# Fitting a minibinder to the helices of TnpV

How does a small protein grip a surface where oily and charged groups lie side by side? This helical site on the TnpV protein from Pseudomonadaceae mixes leucines, isoleucines and alanines with glutamates, arginines and other polar residues. A binder must cover the nonpolar patches while leaving the polar groups either a partner or access to water.

Target sequence: MALNSQFHNVYLSMPMEASLLPELQGLPYWGRAVHEILQEVNPLLMRRLAEGQRLKAYIERKQDYLQGEAARLEREWRRLNPLGADTGYLARANWQRHCKLAVRELLIDELAKSLIGSTADL

Starting minibinder, 75 residues: SLEDQLALVEGYIAQTRRGIGHWQRKAERLEARAPEDDEARIGGFAARRMERNMQEALAFYQSAQAIVRARIAAQ

In silico complex, binder last:
């Protein structure tokens, strides 16, 4: 009871960048994205998940899904946009960066839309 | 050659700066509509995240540029 109230109060009073809990620090890219986007588009859901001590598990479940989807979409993007065998290191780094950015654009938009209106039932 | 590598990384920097500008302008347009439009608010937030992603890419290429420049100077 007291820990939930203290946790709840911290979330209500924290600045945006200070809202990261120690157990949420060190998350991979998609875990951080889920947390930040959830805070922006559905902070009521985030608060209810935190109050029920389900926030970390929720973020990790979404993170795992998104990591898998990103890897799948990156493989598909690379198949559709092949890089030549003699390509130098800088051109390969650029190609990989474009792949990541294209997939991130798609999945960030999809994630934000899916989090709007989501309820604590999941 | 190192000069060819420098020209490539400078091109990638310019391309990345254009992408930053694109996402910045998109974010600004959507943020101007945000008080009246939740879709615009969400779109603006997403555009700012894409801008941050491209700022990270810029930092990577600027580091690569510095390395290539140092190697040219050491020839």
């Amino acid at each position: 009871m007291a820990l939930n109230s203290q946790f709840h109060n911290v979330y209500l009073s924290m600045p945006m960048e200070a809202s990261l809990l120690p157990e949420l620090q060190g998350l991979p890219y998609w875990g951080r994205a889920v947390h930040e986007i959830l805070q922006e588009v559905n902070p009521l859901l985030m608060r209810r998940l935190a109050e029920g001590q389900r926030l970390k598990a929720y973020i990790e479940r979404k993170q795992d899904y998104l990591q898998g989807e990103a890897a799948r979409l990156e493989r598909e993007w690379r198949r559709l946009n092949p890089l030549g065998a003699d390509t130098g290191y800088l051109a390969r780094a650029n190609w990989q960066r474009h792949c990541k950015l294209a997939v991130r654009e798609l999945l960030i938009d999809e994630l934000a839309k899916s989090l709007i209106g989501s309820t604590a039932d999941l | 050659s190192l000069e060819d590598q420098l020209a490539l990384v400078e091109g990638y920097i310019a391309q990345t700066r254009r992408g930053i500008g694109h996402w910045q302008r998109k974010a600004e347009r959507l943020e101007a509509r945000a008080p009246e439009d939740d879709e615009a608010r969400i779109g603006g937030f997403a555009a700012r995240r894409m801008e941050r992603n491209m700022q990270e890419a810029l930092a990577f290429y600027q580091s690569a540029q510095a390395i290539v420049r140092a190697r040219i100077a050491a020839q």

All structures and changes in binding described here are computed by a model, and none is measured. Each mutant is made from the current lead, the best design so far, and compared with it.

## 1. Y12Q

Does predicted binding to the target go down after Y12Q?

Prediction: Yes, it goes down. Tyr12, on the binder's first helix, rests against the target's Leu90, Ala91 and Asn94. The mutant cannot be placed reliably, but glutamine presumably lacks the broad face needed to cover this patch. The starting design remains the current lead.

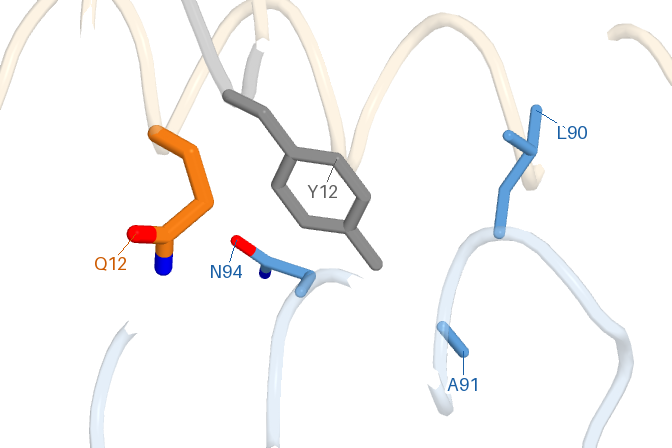
Y12Q beside target Leu90, Ala91 and Asn94, with the old side chain gray, the new one orange and the target's residues blue. In every panel, a dashed line is a polar contact in that particular model; the description keeps to bonds found in a majority of the models.

## 2. F45Y

Does F45Y favour binding or disfavour it?

Prediction: It disfavours it. Phe45, on the binder's second helix, lies against target Glu36, Ile37 and Glu40. Tyrosine adds only a hydroxyl, which may be awkward to accommodate here, although there is no dependable structure to confirm that. Phe45 stays.

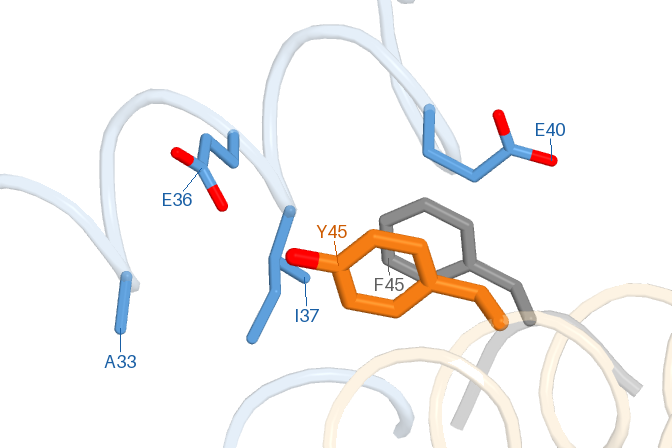
F45Y with target Ala33, Glu36, Ile37 and Glu40.

## 3. Y12I

Does binding survive Y12I intact?

Prediction: No, it weakens. Isoleucine offers a nonpolar substitute for the ring that covers target Leu90, Ala91 and Asn94, but its placement is uncertain. Since glutamine also falls short, tyrosine's size and flat shape probably matter more than oiliness alone. Tyr12 is kept.

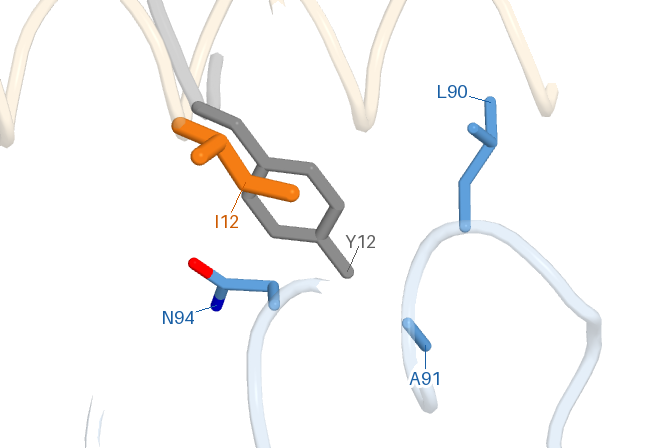
Y12I with target Leu90, Ala91 and Asn94.

## 4. Q15E

How does the Q15E mutant compare with the current lead?

Prediction: It probably outperforms it. Gln15, on the binder's first helix, only grazes target Asn94 and His98, whereas glutamate forms a hydrogen bond to His98. A carboxylate has much the same reach as the amide and is a stronger acceptor, which may explain the gain. Q15E is carried forward.

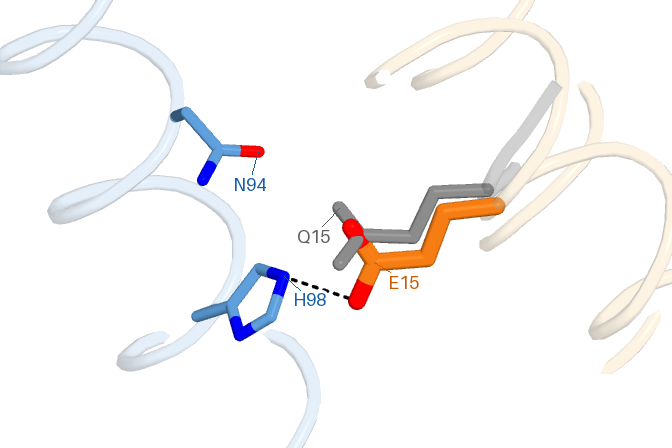
Q15E with target Asn94 and His98.

## 5. A64W

How does A64W fare against the target?

Prediction: It fares about as well as the current lead. Ala64, on the binder's second helix, scarcely reaches target Leu90. Tryptophan covers both Tyr89 and Leu90 on the target, and binder Val9 also settles against Leu90. The added contact brings no clear predicted benefit, so the mutation is set aside.

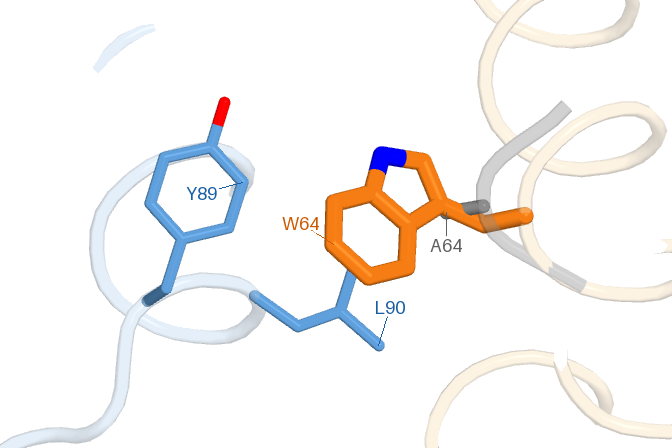
A64W with target Tyr89 and Leu90.

## 6. A64E

What is the effect of A64E on binding?

Prediction: Positive. Glutamate extends beyond alanine to lie along target Tyr89 and Leu90, while binder Arg49 loses contact with target Ile108. Tryptophan reaches the same neighbours without a gain, so these contacts alone do not explain the result; charge or easier hydration might contribute. A64E joins the current lead.

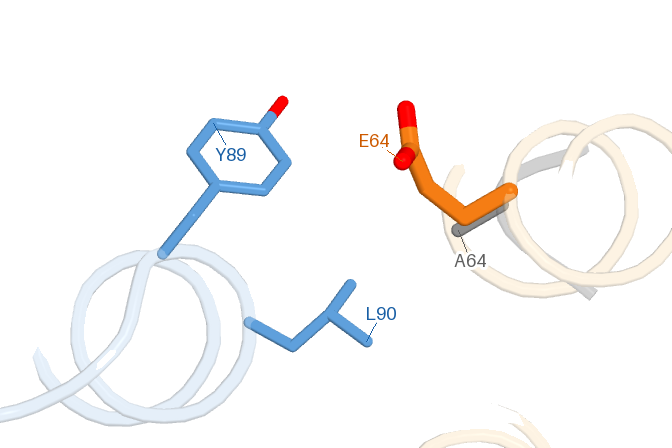
A64E with target Tyr89 and Leu90.

## 7. A57L+Y61R

After A57L+Y61R, is binding expected to drop?

Prediction: Yes, it drops sharply. On the binder's second helix, Ala57 just brushes target Arg97, while Tyr61 hydrogen bonds to target Asn94 and leans on both Asn94 and Arg97. The mutant has no trustworthy docked structure. Losing the ring and bringing a positive charge near target Arg97 could both hurt, as could crowding by leucine, but the effects cannot be separated. Neither mutation is kept.

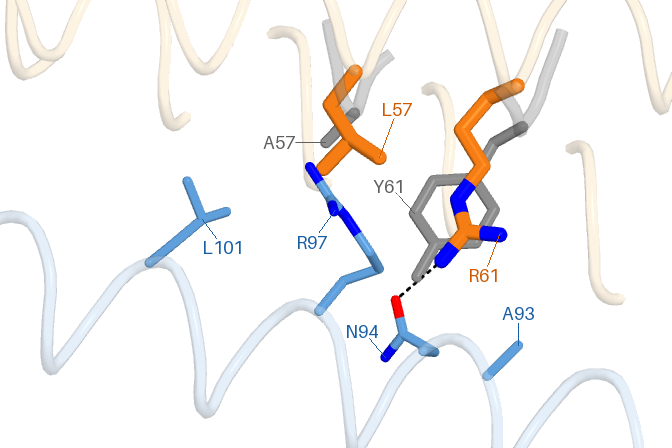
A57L+Y61R with target Ala93, Asn94, Arg97 and Leu101.

## 8. E15K

Is binding favoured or disfavoured by E15K?

Prediction: It is disfavoured. Binder Glu15 hydrogen bonds to target His98, whereas lysine finds no lasting partner. Its longer side chain ends in a positive group that cannot accept a hydrogen bond, probably a poor match for this histidine. Glu15 stays.

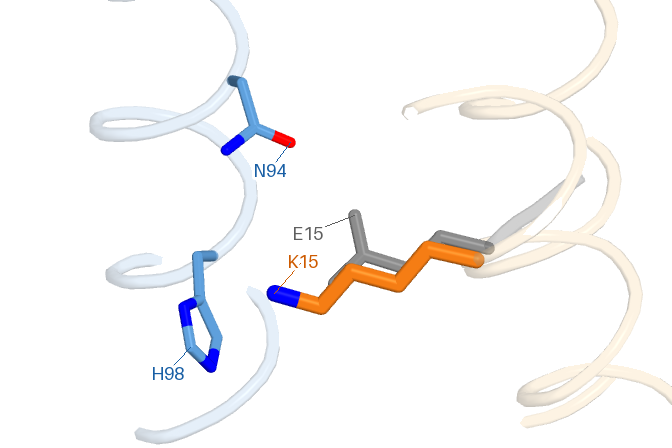
E15K with target Asn94 and His98.

## 9. Q5E

Does binding come through Q5E intact?

Prediction: Yes, essentially intact. Position 5, early in the binder's first helix, makes only glancing contact with target Leu90 as either glutamine or glutamate. A charge at the rim can presumably stay hydrated at little cost. The current lead keeps Gln5.

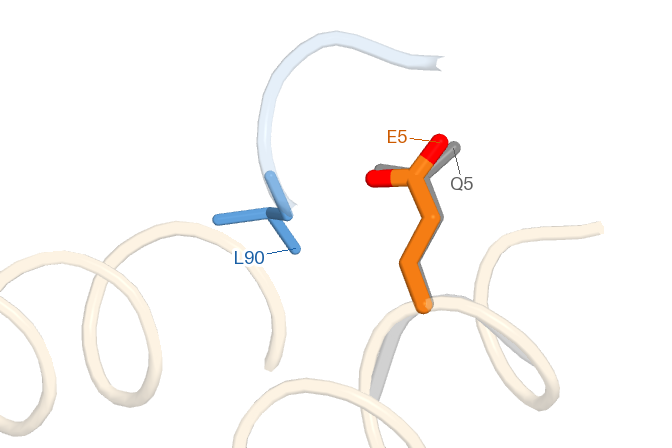
Q5E with target Leu90.

## 10. E15I+F45L

How does E15I+F45L measure up to the current lead?

Prediction: It probably underperforms it, by a wide margin. Isoleucine cannot make the hydrogen bond from binder Glu15 to target His98, and leucine removes the ring that spans target Glu36, Ile37 and Glu40. How the mutant would sit is unclear. Disturbing both binder helices at once may account for the large loss, but neither mutation can be singled out. Both are dropped.

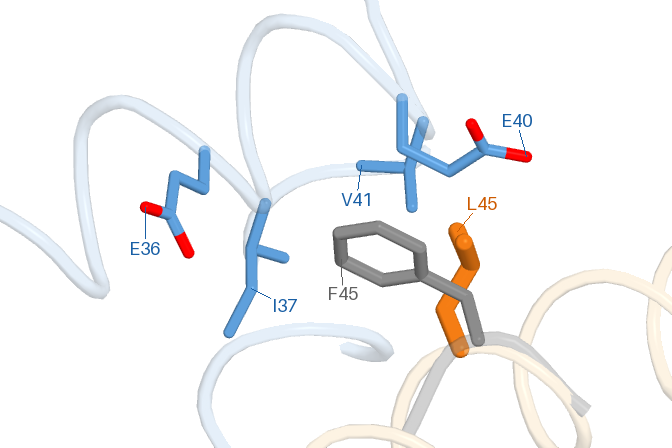
F45L with target Glu36, Ile37, Glu40 and Val41, the mutant laid onto the earlier design's pose.

## 11. Q5N+Y61L

How does Q5N+Y61L fare beside the current lead?

Prediction: It fares worse. Binder Asn5 makes fuller contact with target Leu90 than glutamine does. Binder Leu61 still meets target Arg97 but gives up tyrosine's packing and hydrogen bond with target Asn94, and binder Asn53 loses contact with target Leu101. The loss at Asn94 is a plausible cause, though the pair does not isolate it. The current lead is unchanged.

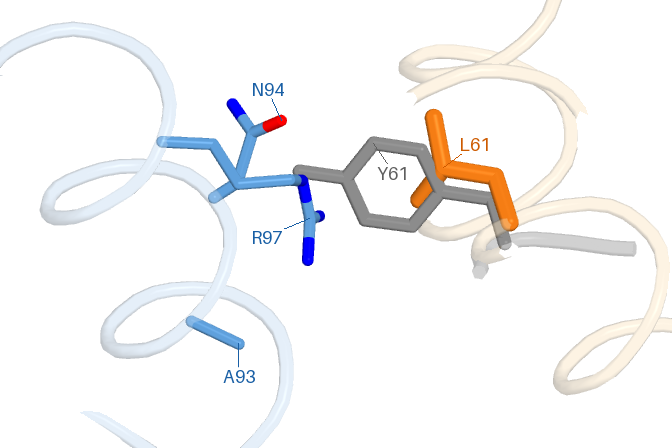
Y61L with target Ala93, Asn94 and Arg97.

## 12. M54Y

What effect does M54Y have on binding?

Prediction: Positive. Methionine and tyrosine at this second-helix position both rest on target Leu101. Elsewhere, binder Arg49 regains target Ile108, while binder Asn53 loses Leu101. A rigid ring may give the leucine a better surface than a flexible chain does, though the contacts leave the reason open. M54Y is carried forward.

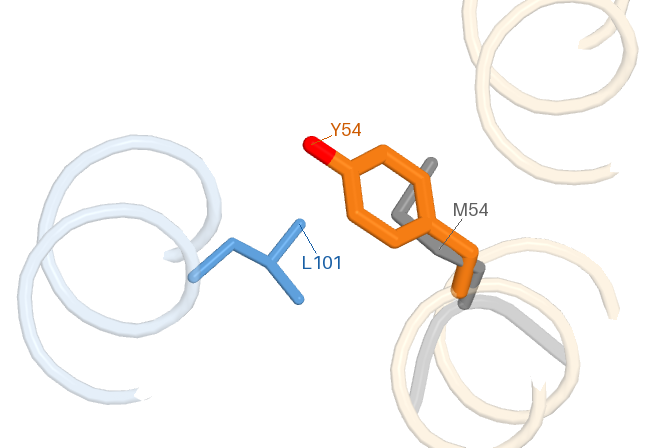
M54Y with target Leu101.

## 13. F60W

Does predicted binding fall after F60W?

Prediction: No, it stays about level. Like phenylalanine, tryptophan on the binder's second helix lies against target Ala93 and Arg97. Binder Leu8 gains contact with target Leu90, and binder Arg49 loses target Ile108. The smaller ring seems to cover this patch adequately, and Phe60 stays.

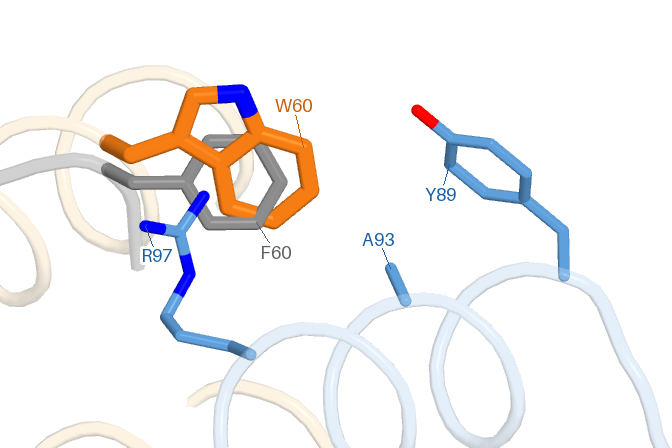
F60W with target Tyr89, Ala93 and Arg97.

## 14. W23R+A46Y

Does W23R+A46Y work for binding or against it?

Prediction: Against it. On the binder's first helix, Trp23 lies across target Glu105, and arginine replaces that packing with a salt bridge. On the second, Ala46 hardly reaches target Ile108, while tyrosine contacts both Ile108 and Ala112. Binder Leu8 also gains target Leu90, and binder Glu64 loses target Tyr89.

The salt bridge may not repay the loss of a broad ring, or tyrosine may be too bulky; this mutant cannot tell us which. Neither mutation is kept.

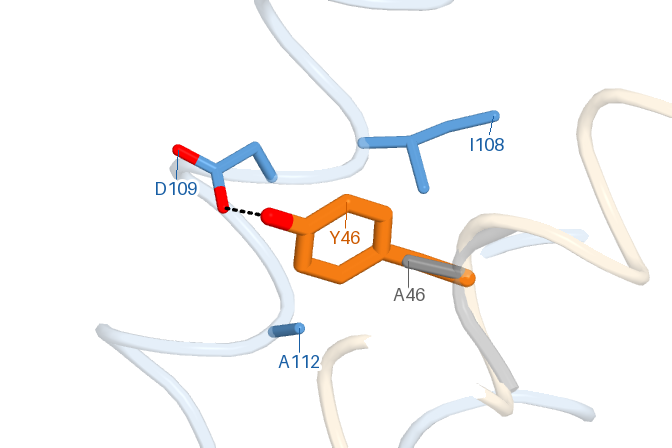
A46Y with target Ile108, Asp109 and Ala112.

## 15. F45H

Does binding survive F45H intact?

Prediction: Yes, more or less intact. Histidine retains phenylalanine's contact with target Glu40 but not with Glu36 or Ile37. Binder Arg49 takes over the salt bridge to Glu40 from binder Arg41 and leaves target Ala33. A compact flat ring, helped by this rearrangement, may be tolerated where the longer tyrosine is not, although the two are tested in different leads. Phe45 remains.

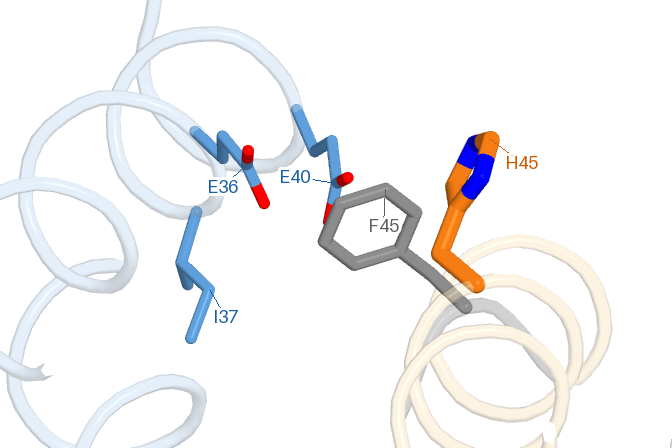
F45H with target Glu36, Ile37 and Glu40.

## 16. A46L

Where does A46L stand relative to the current lead?

Prediction: It probably outperforms it. Alanine only skims target Ile108, whereas leucine nestles among target Ile37, Ile108 and Ala112. Binder Met50 also gains contact with Ile108 as binder Arg49 loses it. Leucine appears to fill a nonpolar hollow between target helices, shielding it from water. A46L joins the current lead.

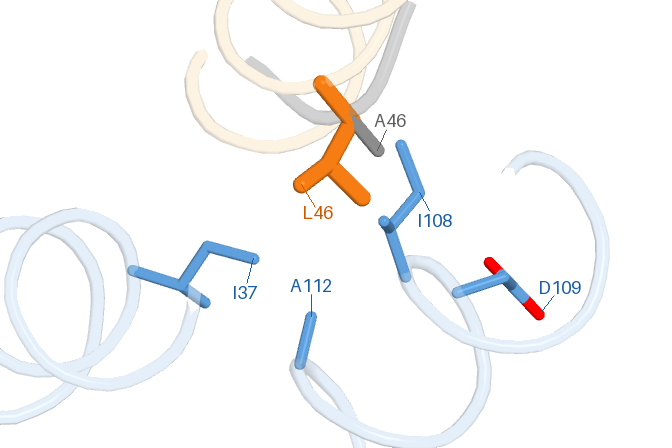
A46L with target Ile37, Ile108, Asp109 and Ala112.

## 17. R49M+A57N

How does R49M+A57N fare against the target?

Prediction: It fares better than the current lead. Arg49, on the binder's second helix, contacts target Ala33 and Ile37 and forms a salt bridge with Glu36. Methionine gives up the bridge, keeps the nonpolar contacts and adds target Ile108. Binder Asn57 turns alanine's faint contact with target Arg97 into packing and a hydrogen bond, while binder Tyr61 loses contact with that arginine.

Methionine suits oily neighbours, and an amide oxygen can accept a hydrogen bond from arginine, so either or both may supply the gain. They are carried forward together.

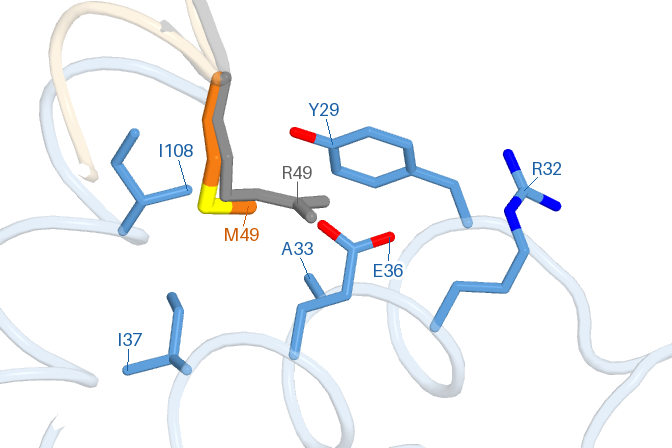
R49M with target Tyr29, Arg32, Ala33, Glu36, Ile37 and Ile108.

## 18. F60Y

What is the effect of F60Y on binding?

Prediction: Neutral. Tyrosine keeps the ring's contacts with target Ala93 and Arg97. Hydrogen bonds appear from binder Glu15 to target Asn94 and from binder Glu64 to target Tyr89, perhaps merely replacing bonds to water. Phe60 is retained.

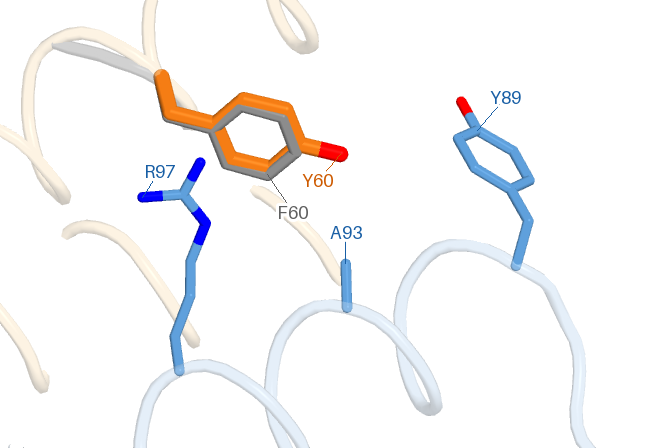
F60Y with target Tyr89, Ala93 and Arg97.

## 19. E15T

Is binding expected to go down after E15T?

Prediction: No, it stays about level. Threonine only brushes target His98, without glutamate's hydrogen bond. That bond therefore seems dispensable in the current lead, perhaps because other contacts now carry more of the interface. The earlier loss with lysine may owe something to its charge or length as well. Glu15 stays.

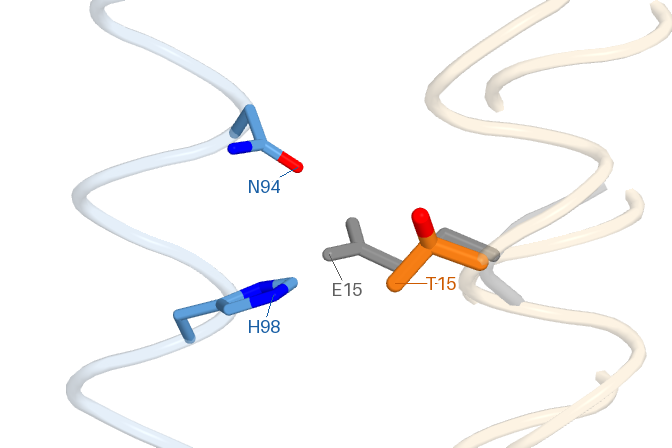
E15T with target Asn94 and His98.

## What this target wants from a binder

The best design overall is mutant 17, which carries Q15E+A46L+R49M+M54Y+A57N+A64E. It is predicted to bind far better than the starting design, and its interface is modelled with confidence.

Final sequence: SLEDQLALVEGYIAETRRGIGHWQRKAERLEARAPEDDEARIGGFLARMMERNYQENLAFYQSEQAIVRARIAAQ

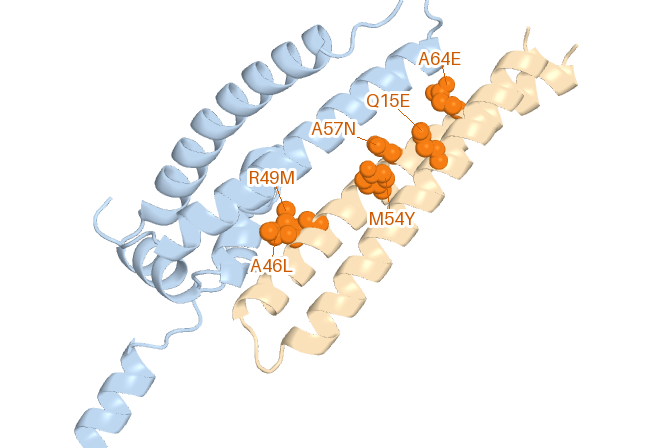
The whole final complex, with the target pale blue, the binder pale orange and the side chains that differ from the start as orange spheres.

Along the binder's second helix, the predictions favour nonpolar side chains facing target Ile37 and Ile108. Binder Leu46 has the clearest support, with Met49 and Met50 alongside it and Ile42 covering target Val41 and Ile116. The neighbouring acids have charged partners in the final model: binder Arg41 pairs with target Glu40, and binder Arg52 with target Glu36.

The predictions also favour rings on the binder: Tyr12 over target Leu90, Ala91 and Asn94, Tyr54 on target Leu101, and phenylalanine or histidine at position 45. Position 60 accepts phenylalanine, tyrosine or tryptophan about equally. Binder Trp23 and Tyr61 look worth keeping, although each is replaced only in paired mutations.

Among polar binder residues, the predictions favour Glu64 beside target Tyr89 and Leu90, and Glu15 facing target His98, where threonine serves about as well in the final design. Binder Asn57, facing target Arg97, is favoured in combination with Met49.

The changes to avoid, on these predictions, are glutamine or isoleucine at binder position 12, lysine at 15 and tyrosine at 45, along with the tested pairs that remove the ring of Trp23, Phe45 or Tyr61. Extra bulk or extra hydrogen bonds do not by themselves improve predicted binding; a side chain seems to help when both its shape and its chemistry suit the patch it faces.